Scientist: The target is the bacterial twitching motility protein PilT.

Target sequence: MILLDTHTWVWWLTHPEKVSLSAQQTIKQATKEGEVGISAISCWEVAMLVAKGRLGFSVDVEAWVEKALSLGEMKLLELTPQIAIRATRLPGDFHGDPADRFLISTAMTHGIVLVTKDEAIHKYPHCRSIW

Starting antibody Fv: VH: QVQLQQSGAELVKPGASVKLSCTPSGFTSTSYVTQWVKQRPEQGLEWIGRIFLIDGATKYDPKFQGKATITADTSSNTAYLQLSSLTSEDTAVYYCASETLLDISLGDSIYWGQGTTVTVSS VL: DIEMTQSPSSLGVSVGEKVTMSCKSSQNLLSKYFNLSSLAWYQQKPGQSPKLLIYWDSYRASGVPDRFTGTGSGTDFTLTISSVKAEDLAVYYCQQSLGGPRTFGAGTKLELK

Colleague: All structures and outcomes here are computed predictions, and nothing is measured in a lab.

Scientist: Numbering sequentially along the heavy chain (HC) and light chain (LC), what does HC A57V do?

Colleague: It ranks better than the start and becomes the current lead. HC Ala57, in CDR-H2, has no steady contact, whereas valine just reaches target Thr31 and Glu73. Its extra methyl groups may help fill a gap at this edge. Elsewhere, HC Ser31 gains packing on target Pro16 and HC Phe52 on target Leu13, though LC Lys32 loses a backbone hydrogen bond to target Glu66.

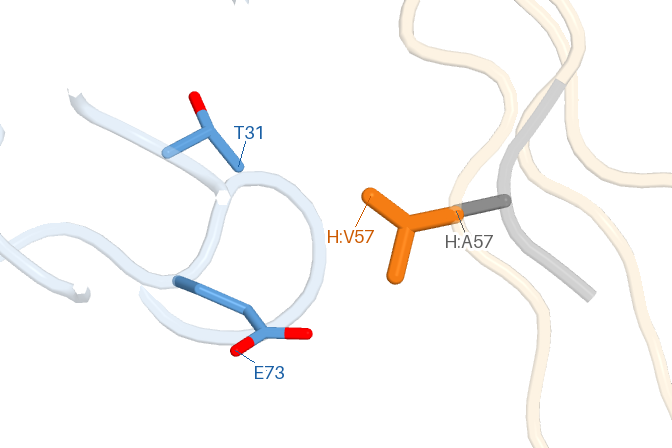
HC A57V beside target Thr31 and Glu73, with the old side chain gray, the new one orange and target residues blue. In every panel, a dashed line is a polar contact in that particular model; the text counts only contacts that most of the models share.

Scientist: What about LC K32H with LC F34Y?

Colleague: That candidate ranks far worse, so the current lead stands. In CDR-L1, LC Lys32 only grazes target Glu66, but LC Phe34 lies against target Glu62, Val65 and Glu66, with a backbone hydrogen bond to Glu66. The candidate has no reliable pose. Tyrosine's hydroxyl might crowd that patch, or losing a positive charge near glutamates might matter, but the two cannot be separated.

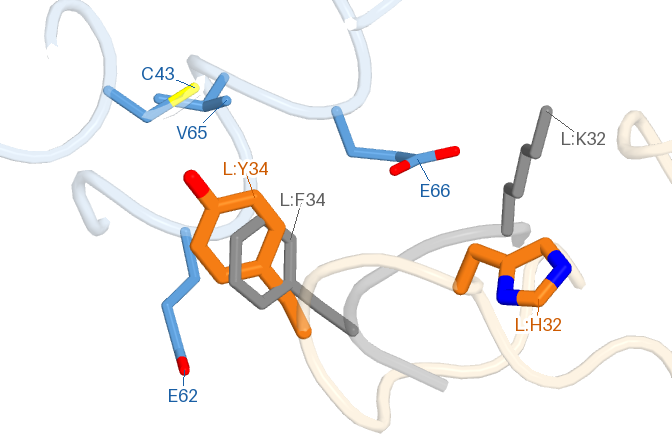
LC F34Y and LC K32H with target Cys43, Glu62, Val65 and Glu66.

Scientist: How does HC S109R fare alongside LC Y59H?

Colleague: Predicted affinity is about the same, and neither mutation is kept. HC Ser109 brushes target Lys67 and LC Tyr59 brushes target Asp60, while their replacements hold no steady contact. Both positions look peripheral in this pose. A new salt bridge from HC Asp108 to target Lys67 brings no net gain.

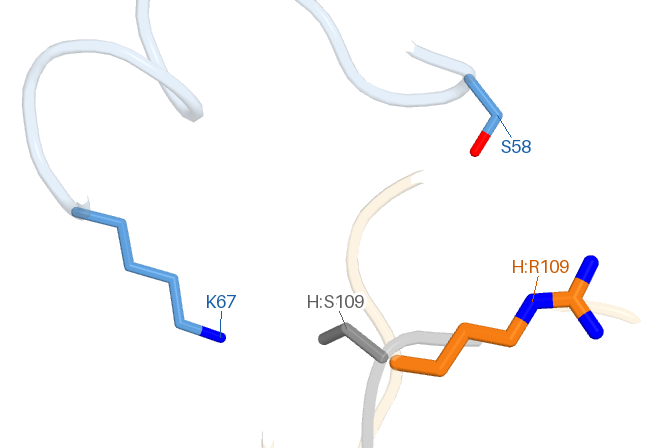
HC S109R with target Ser58 and Lys67.

Scientist: And HC E99Q with LC Y59T?

Colleague: The pair is predicted to destabilize the complex severely and is dropped. HC Glu99, in CDR-H3, rests against target Lys67 and forms a salt bridge with it. Glutamine has a similar shape but no charge. Since LC Tyr59 only skims target Asp60, the missing charge is the likelier cause, although there is no trustworthy pose to check.

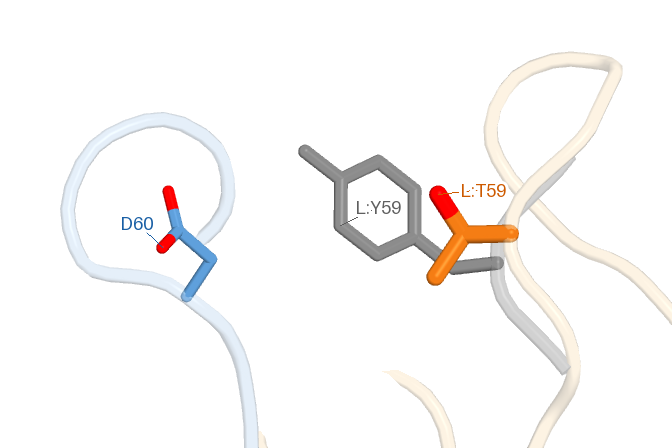
LC Y59T near target Asp60, with the candidate laid onto the earlier design's pose.

Scientist: What happens with HC S31H and HC L101I?

Colleague: Predicted affinity falls, leaving the current lead in place. HC Ser31 hydrogen bonds to the backbone of target Trp12 and Leu13, where histidine may be too bulky. HC Leu101 nestles among target Leu13, Trp64, Lys67, Ala68 and Leu71, a largely hydrophobic site that isoleucine's earlier branching might fit poorly. The new pose is uncertain, so both explanations are tentative.

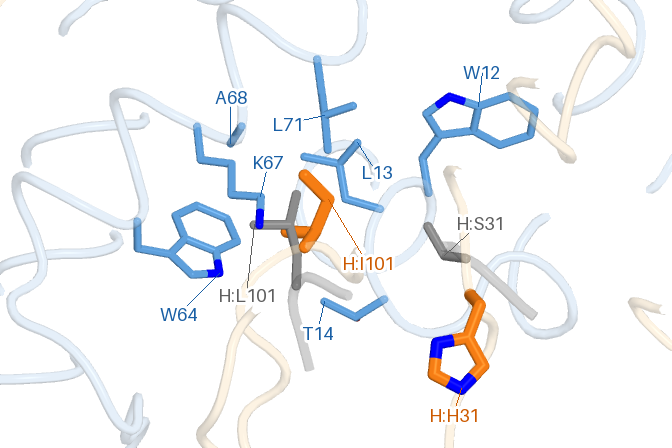
HC L101I and HC S31H with target Trp12, Leu13, Thr14, Trp64, Lys67, Ala68 and Leu71.

Scientist: Suppose we combine HC D55A and HC I104Q.

Colleague: That is predicted to improve binding greatly, and it becomes the current lead. HC Ala55 keeps the contact aspartate made with target Thr31, perhaps without the cost of partly burying a charge. HC Ile104 only grazes target Gly56, while glutamine lies against target Phe57. HC Val57 also settles onto target Thr31 and Lys32, as HC Phe52 leaves target Leu13 and Leu71. Either mutation could be responsible, or both.

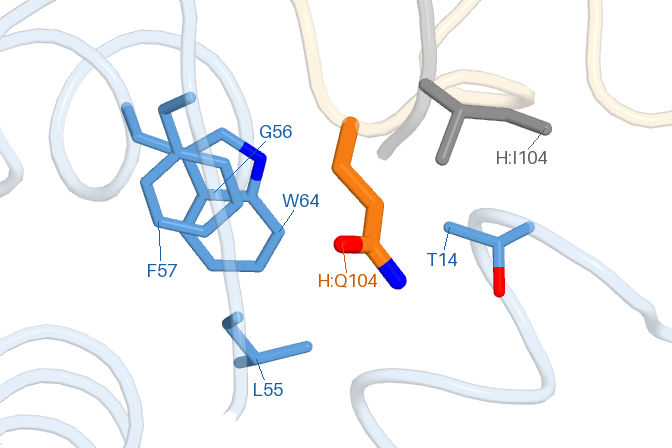
HC I104Q with target Thr14, Leu55, Gly56, Phe57 and Trp64, with the old binder laid onto the new pose.

Scientist: What comes of HC A55E with HC L106D?

Colleague: Predicted affinity falls sharply, and both are discarded. HC Glu55 still touches target Thr31 and adds packing and a hydrogen bond with target Trp12, but HC Val57 comes off target Thr31 and Lys32. HC Leu106 has packing and a backbone hydrogen bond with target Lys67, and aspartate keeps neither. Position 55 may prefer a small neutral residue, though the loss at 106 could also contribute.

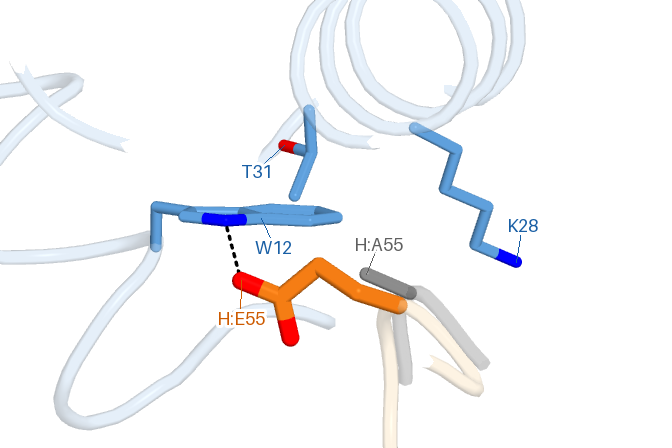
HC A55E with target Trp12, Lys28 and Thr31.

Scientist: How about HC L106V with LC S97F?

Colleague: This candidate ranks better and takes over as the current lead. HC Val106 also gives up leucine's contacts with target Lys67, merely brushing target Ser58, so those contacts appear dispensable. HC Thr100 now makes a backbone hydrogen bond to that lysine, and HC Val57 gains packing on target Glu73. LC position 97 has no steady contact as serine or phenylalanine. The benefit may come indirectly, through loop shape.

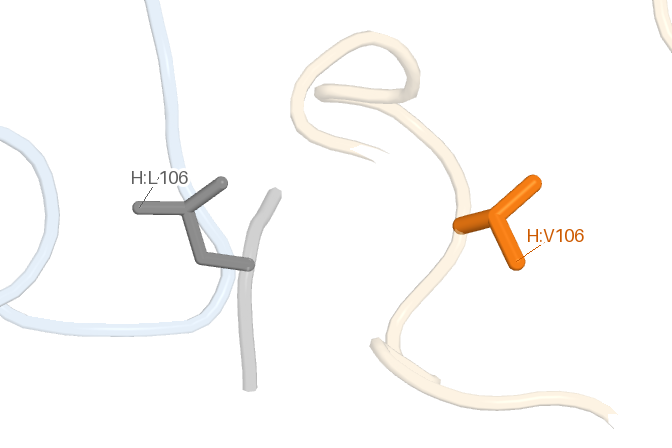
HC L106V, with the old binder laid onto the new pose and no target residue close enough to draw.

Scientist: What is the effect of HC V57P plus LC Y59A?

Colleague: They are predicted to impair binding badly, so we keep the current lead. HC Val57 sits against target Thr31, Lys32 and Glu73, whereas proline only skims Thr31 and Glu73. The nearby salt bridge from HC Lys59 to target Glu73 disappears too, suggesting that proline's rigid backbone distorts CDR-H2. LC Ala59 also loses tyrosine's packing on target Val59, which may add to the damage.

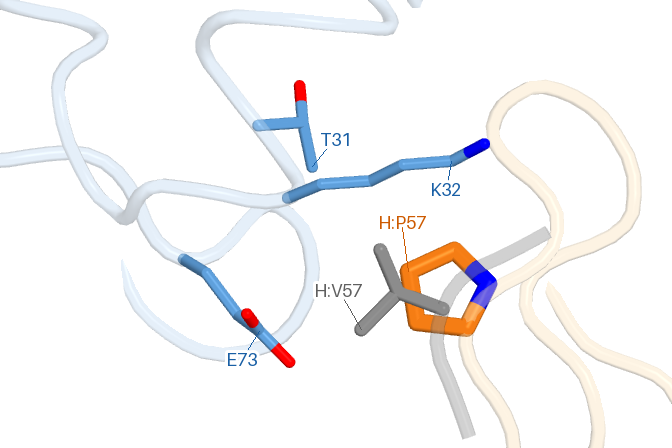
HC V57P with target Thr31, Lys32 and Glu73.

Scientist: What about HC G56D, HC L102A and LC R102Y together?

Colleague: They are predicted to stabilize the complex, and all three enter the current lead. Unlike glycine, HC Asp56 just reaches target Lys28 and Lys32, whose charges complement it. HC position 102 grazes target Leu13 and Thr14 as either leucine or alanine. LC Tyr102 keeps arginine's light touch on target Leu71 and extends it to Ser70. HC Arg50 gains packing on target Leu71, and LC Lys32 bonds through its backbone to target Glu66, while HC Thr100 loses its bond to target Lys67. No single mutation can take the credit.

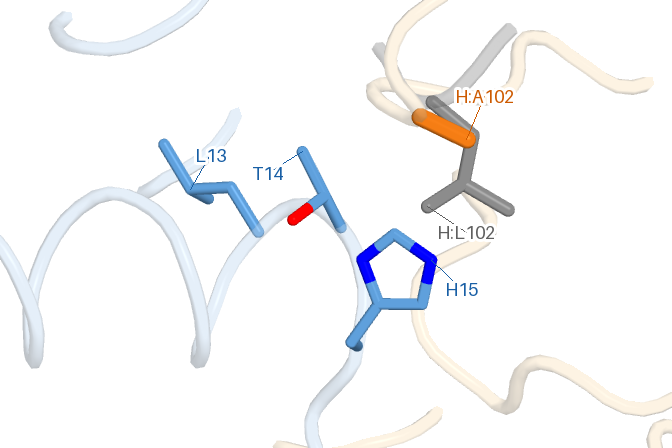
HC L102A with target Leu13, Thr14 and His15.

Scientist: And HC G107T, HC S109R and LC S37T?

Colleague: The candidate ranks about level with the current lead and is not adopted. HC Gly107 and Ser109 only brush target Ser58. Threonine at 107 packs against target Val59 and Trp64, while HC Arg109 has no steady partner, nor does either residue at LC 37. Lost packing of HC Arg50 on target Leu71 and HC Glu99 on target Lys67 may offset the gain.

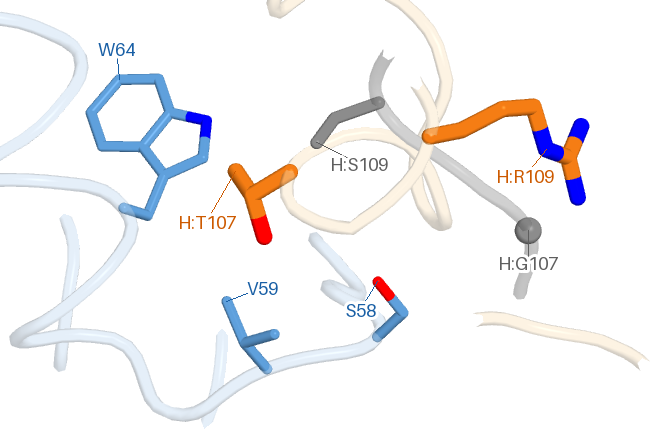
HC G107T and HC S109R with target Ser58, Val59 and Trp64, with the old binder laid onto the new pose.

Scientist: Where do HC V57G, LC F34S and LC Y59G leave us?

Colleague: With a candidate that ranks worse, so the current lead holds. Each mutation strips away side-chain bulk. HC Gly57 loses valine's contacts with target Thr31, Lys32 and Glu73, and LC Gly59 loses tyrosine's with target Asp60. LC Ser34 keeps the backbone hydrogen bond to target Glu66 but, unlike phenylalanine, misses target Val65. HC Arg50's salt bridge to target Glu73 also goes. Reduced packing is a plausible common cause.

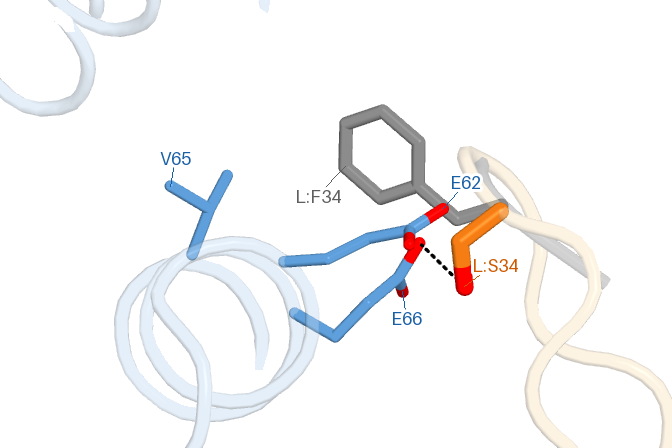
LC F34S with target Glu62, Val65 and Glu66.

Scientist: What do HC F52R, HC A102E and LC K32N do?

Colleague: They are predicted to destabilize the complex substantially, and none is retained. HC Phe52 lies against target Thr31 and Gly72, and arginine trades that for a hydrogen bond to the backbone of target Trp12. HC Arg50 and Val57 lose packing as well. HC Glu102 is as marginal as alanine, just touching target Thr14, and LC Asn32 preserves the backbone bond to target Glu66. That points to the lost aromatic ring, without isolating it.

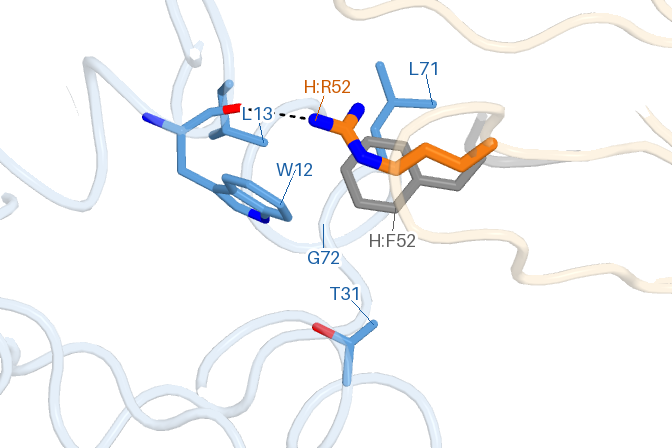
HC F52R with target Trp12, Leu13, Thr31, Leu71 and Gly72.

Scientist: How do HC S105Q, LC L36I and LC Y55F compare?

Colleague: Predicted affinity is essentially unchanged, and so is the current lead. HC Gln105 grazes target Phe57 as well as the Gly56 that serine touches. LC Ile36 keeps leucine's contact with target Ala63 but loses Glu62, while LC Phe55, in the framework, sits more firmly on target Val59 than tyrosine does. LC Lys32 and Tyr33 lose backbone bonds to target Glu66, and the contacts do not explain why that costs so little.

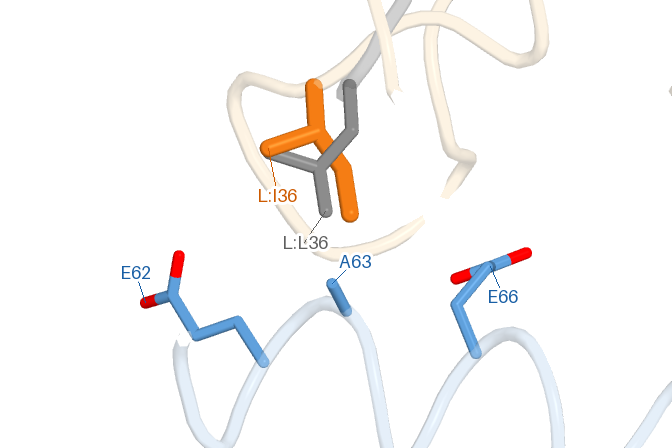
LC L36I with target Glu62, Ala63 and Glu66.

Scientist: What about HC S29N alone?

Colleague: It ranks about the same and is not carried forward. HC Ser29 skims target Thr14 and Pro16, and asparagine skims Thr14 and His15. This rim position seems to accept either small polar residue. LC Tyr59 slips off target Asp60 at no evident cost.

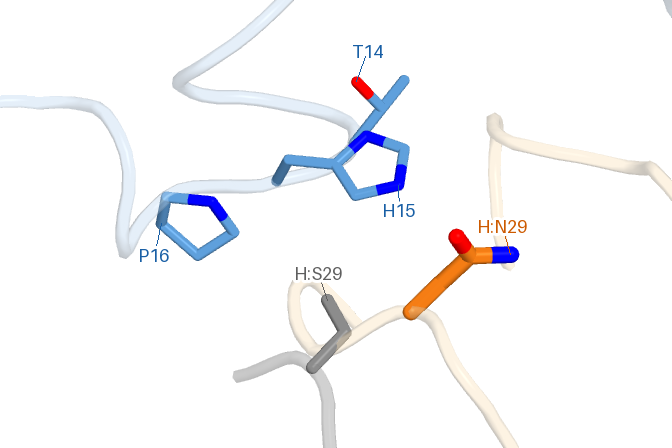
HC S29N with target Thr14, His15 and Pro16.

Scientist: And HC E99N, HC A102V and LC Y33P?

Colleague: Predicted affinity falls steeply, and the candidate is set aside. HC Asn99 lacks glutamate's salt bridge to target Lys67 and only grazes that residue and Leu71. LC Pro33, which has no backbone NH, loses tyrosine's backbone bond to target Glu66 and its packing on Leu69. HC Val102 packs on target Thr14, Phe57 and Trp64, more than alanine manages, but apparently cannot compensate.

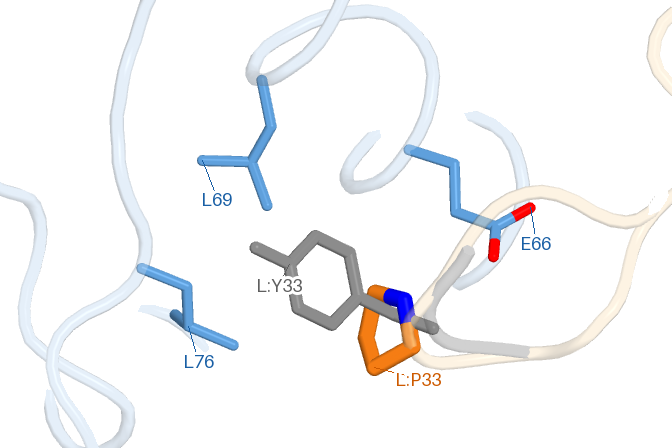
LC Y33P with target Glu66, Leu69 and Leu76.

Scientist: Which design is best overall?

Colleague: The current lead, carrying HC D55A, G56D, A57V, L102A, I104Q and L106V, with LC S97F and R102Y. It ranks far better than the start, and its predicted interface is confident.

Final sequence: VH: QVQLQQSGAELVKPGASVKLSCTPSGFTSTSYVTQWVKQRPEQGLEWIGRIFLIADVTKYDPKFQGKATITADTSSNTAYLQLSSLTSEDTAVYYCASETLADQSVGDSIYWGQGTTVTVSS VL: DIEMTQSPSSLGVSVGEKVTMSCKSSQNLLSKYFNLSSLAWYQQKPGQSPKLLIYWDSYRASGVPDRFTGTGSGTDFTLTISSVKAEDLAVYYCQQFLGGPYTFGAGTKLELK

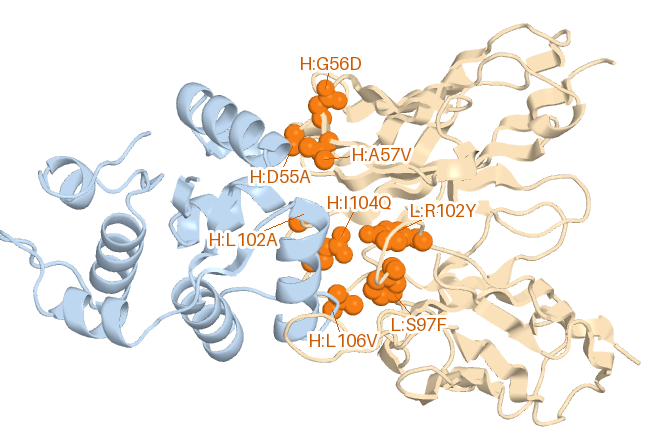
The whole final complex, with the target pale blue, the binder pale orange and side chains that differ from the start as orange spheres.

Scientist: So what does this target want from a binder?

Colleague: The predictions favor a firm hold on the target helix from Glu62 to Leu71. That means a negative charge at HC 99 for target Lys67, leucine at HC 101 against target Leu13 and Lys67, and aromatic LC Tyr33, Phe34 and Trp56 around target Glu66, with CDR-L1 backbone hydrogen bonds to it.

Near target Thr31, they favor aromatic HC Phe52, small neutral Ala55 and branched Val57, while positive HC Arg50 and Lys59 pair with target Glu73. Small HC Ser31 suits the backbone of target Trp12, and HC Gln104 lies along target Gly56.

They weigh against neutralizing HC Glu99, putting proline at HC 57 or LC 33, placing long charged side chains at HC 52 or 55, and stripping bulk from packing positions. Those cautions come from combined mutations, so each is an inference. Rim positions such as HC 29 and 109 look tolerant, and an added contact offers little when established ones are lost with it.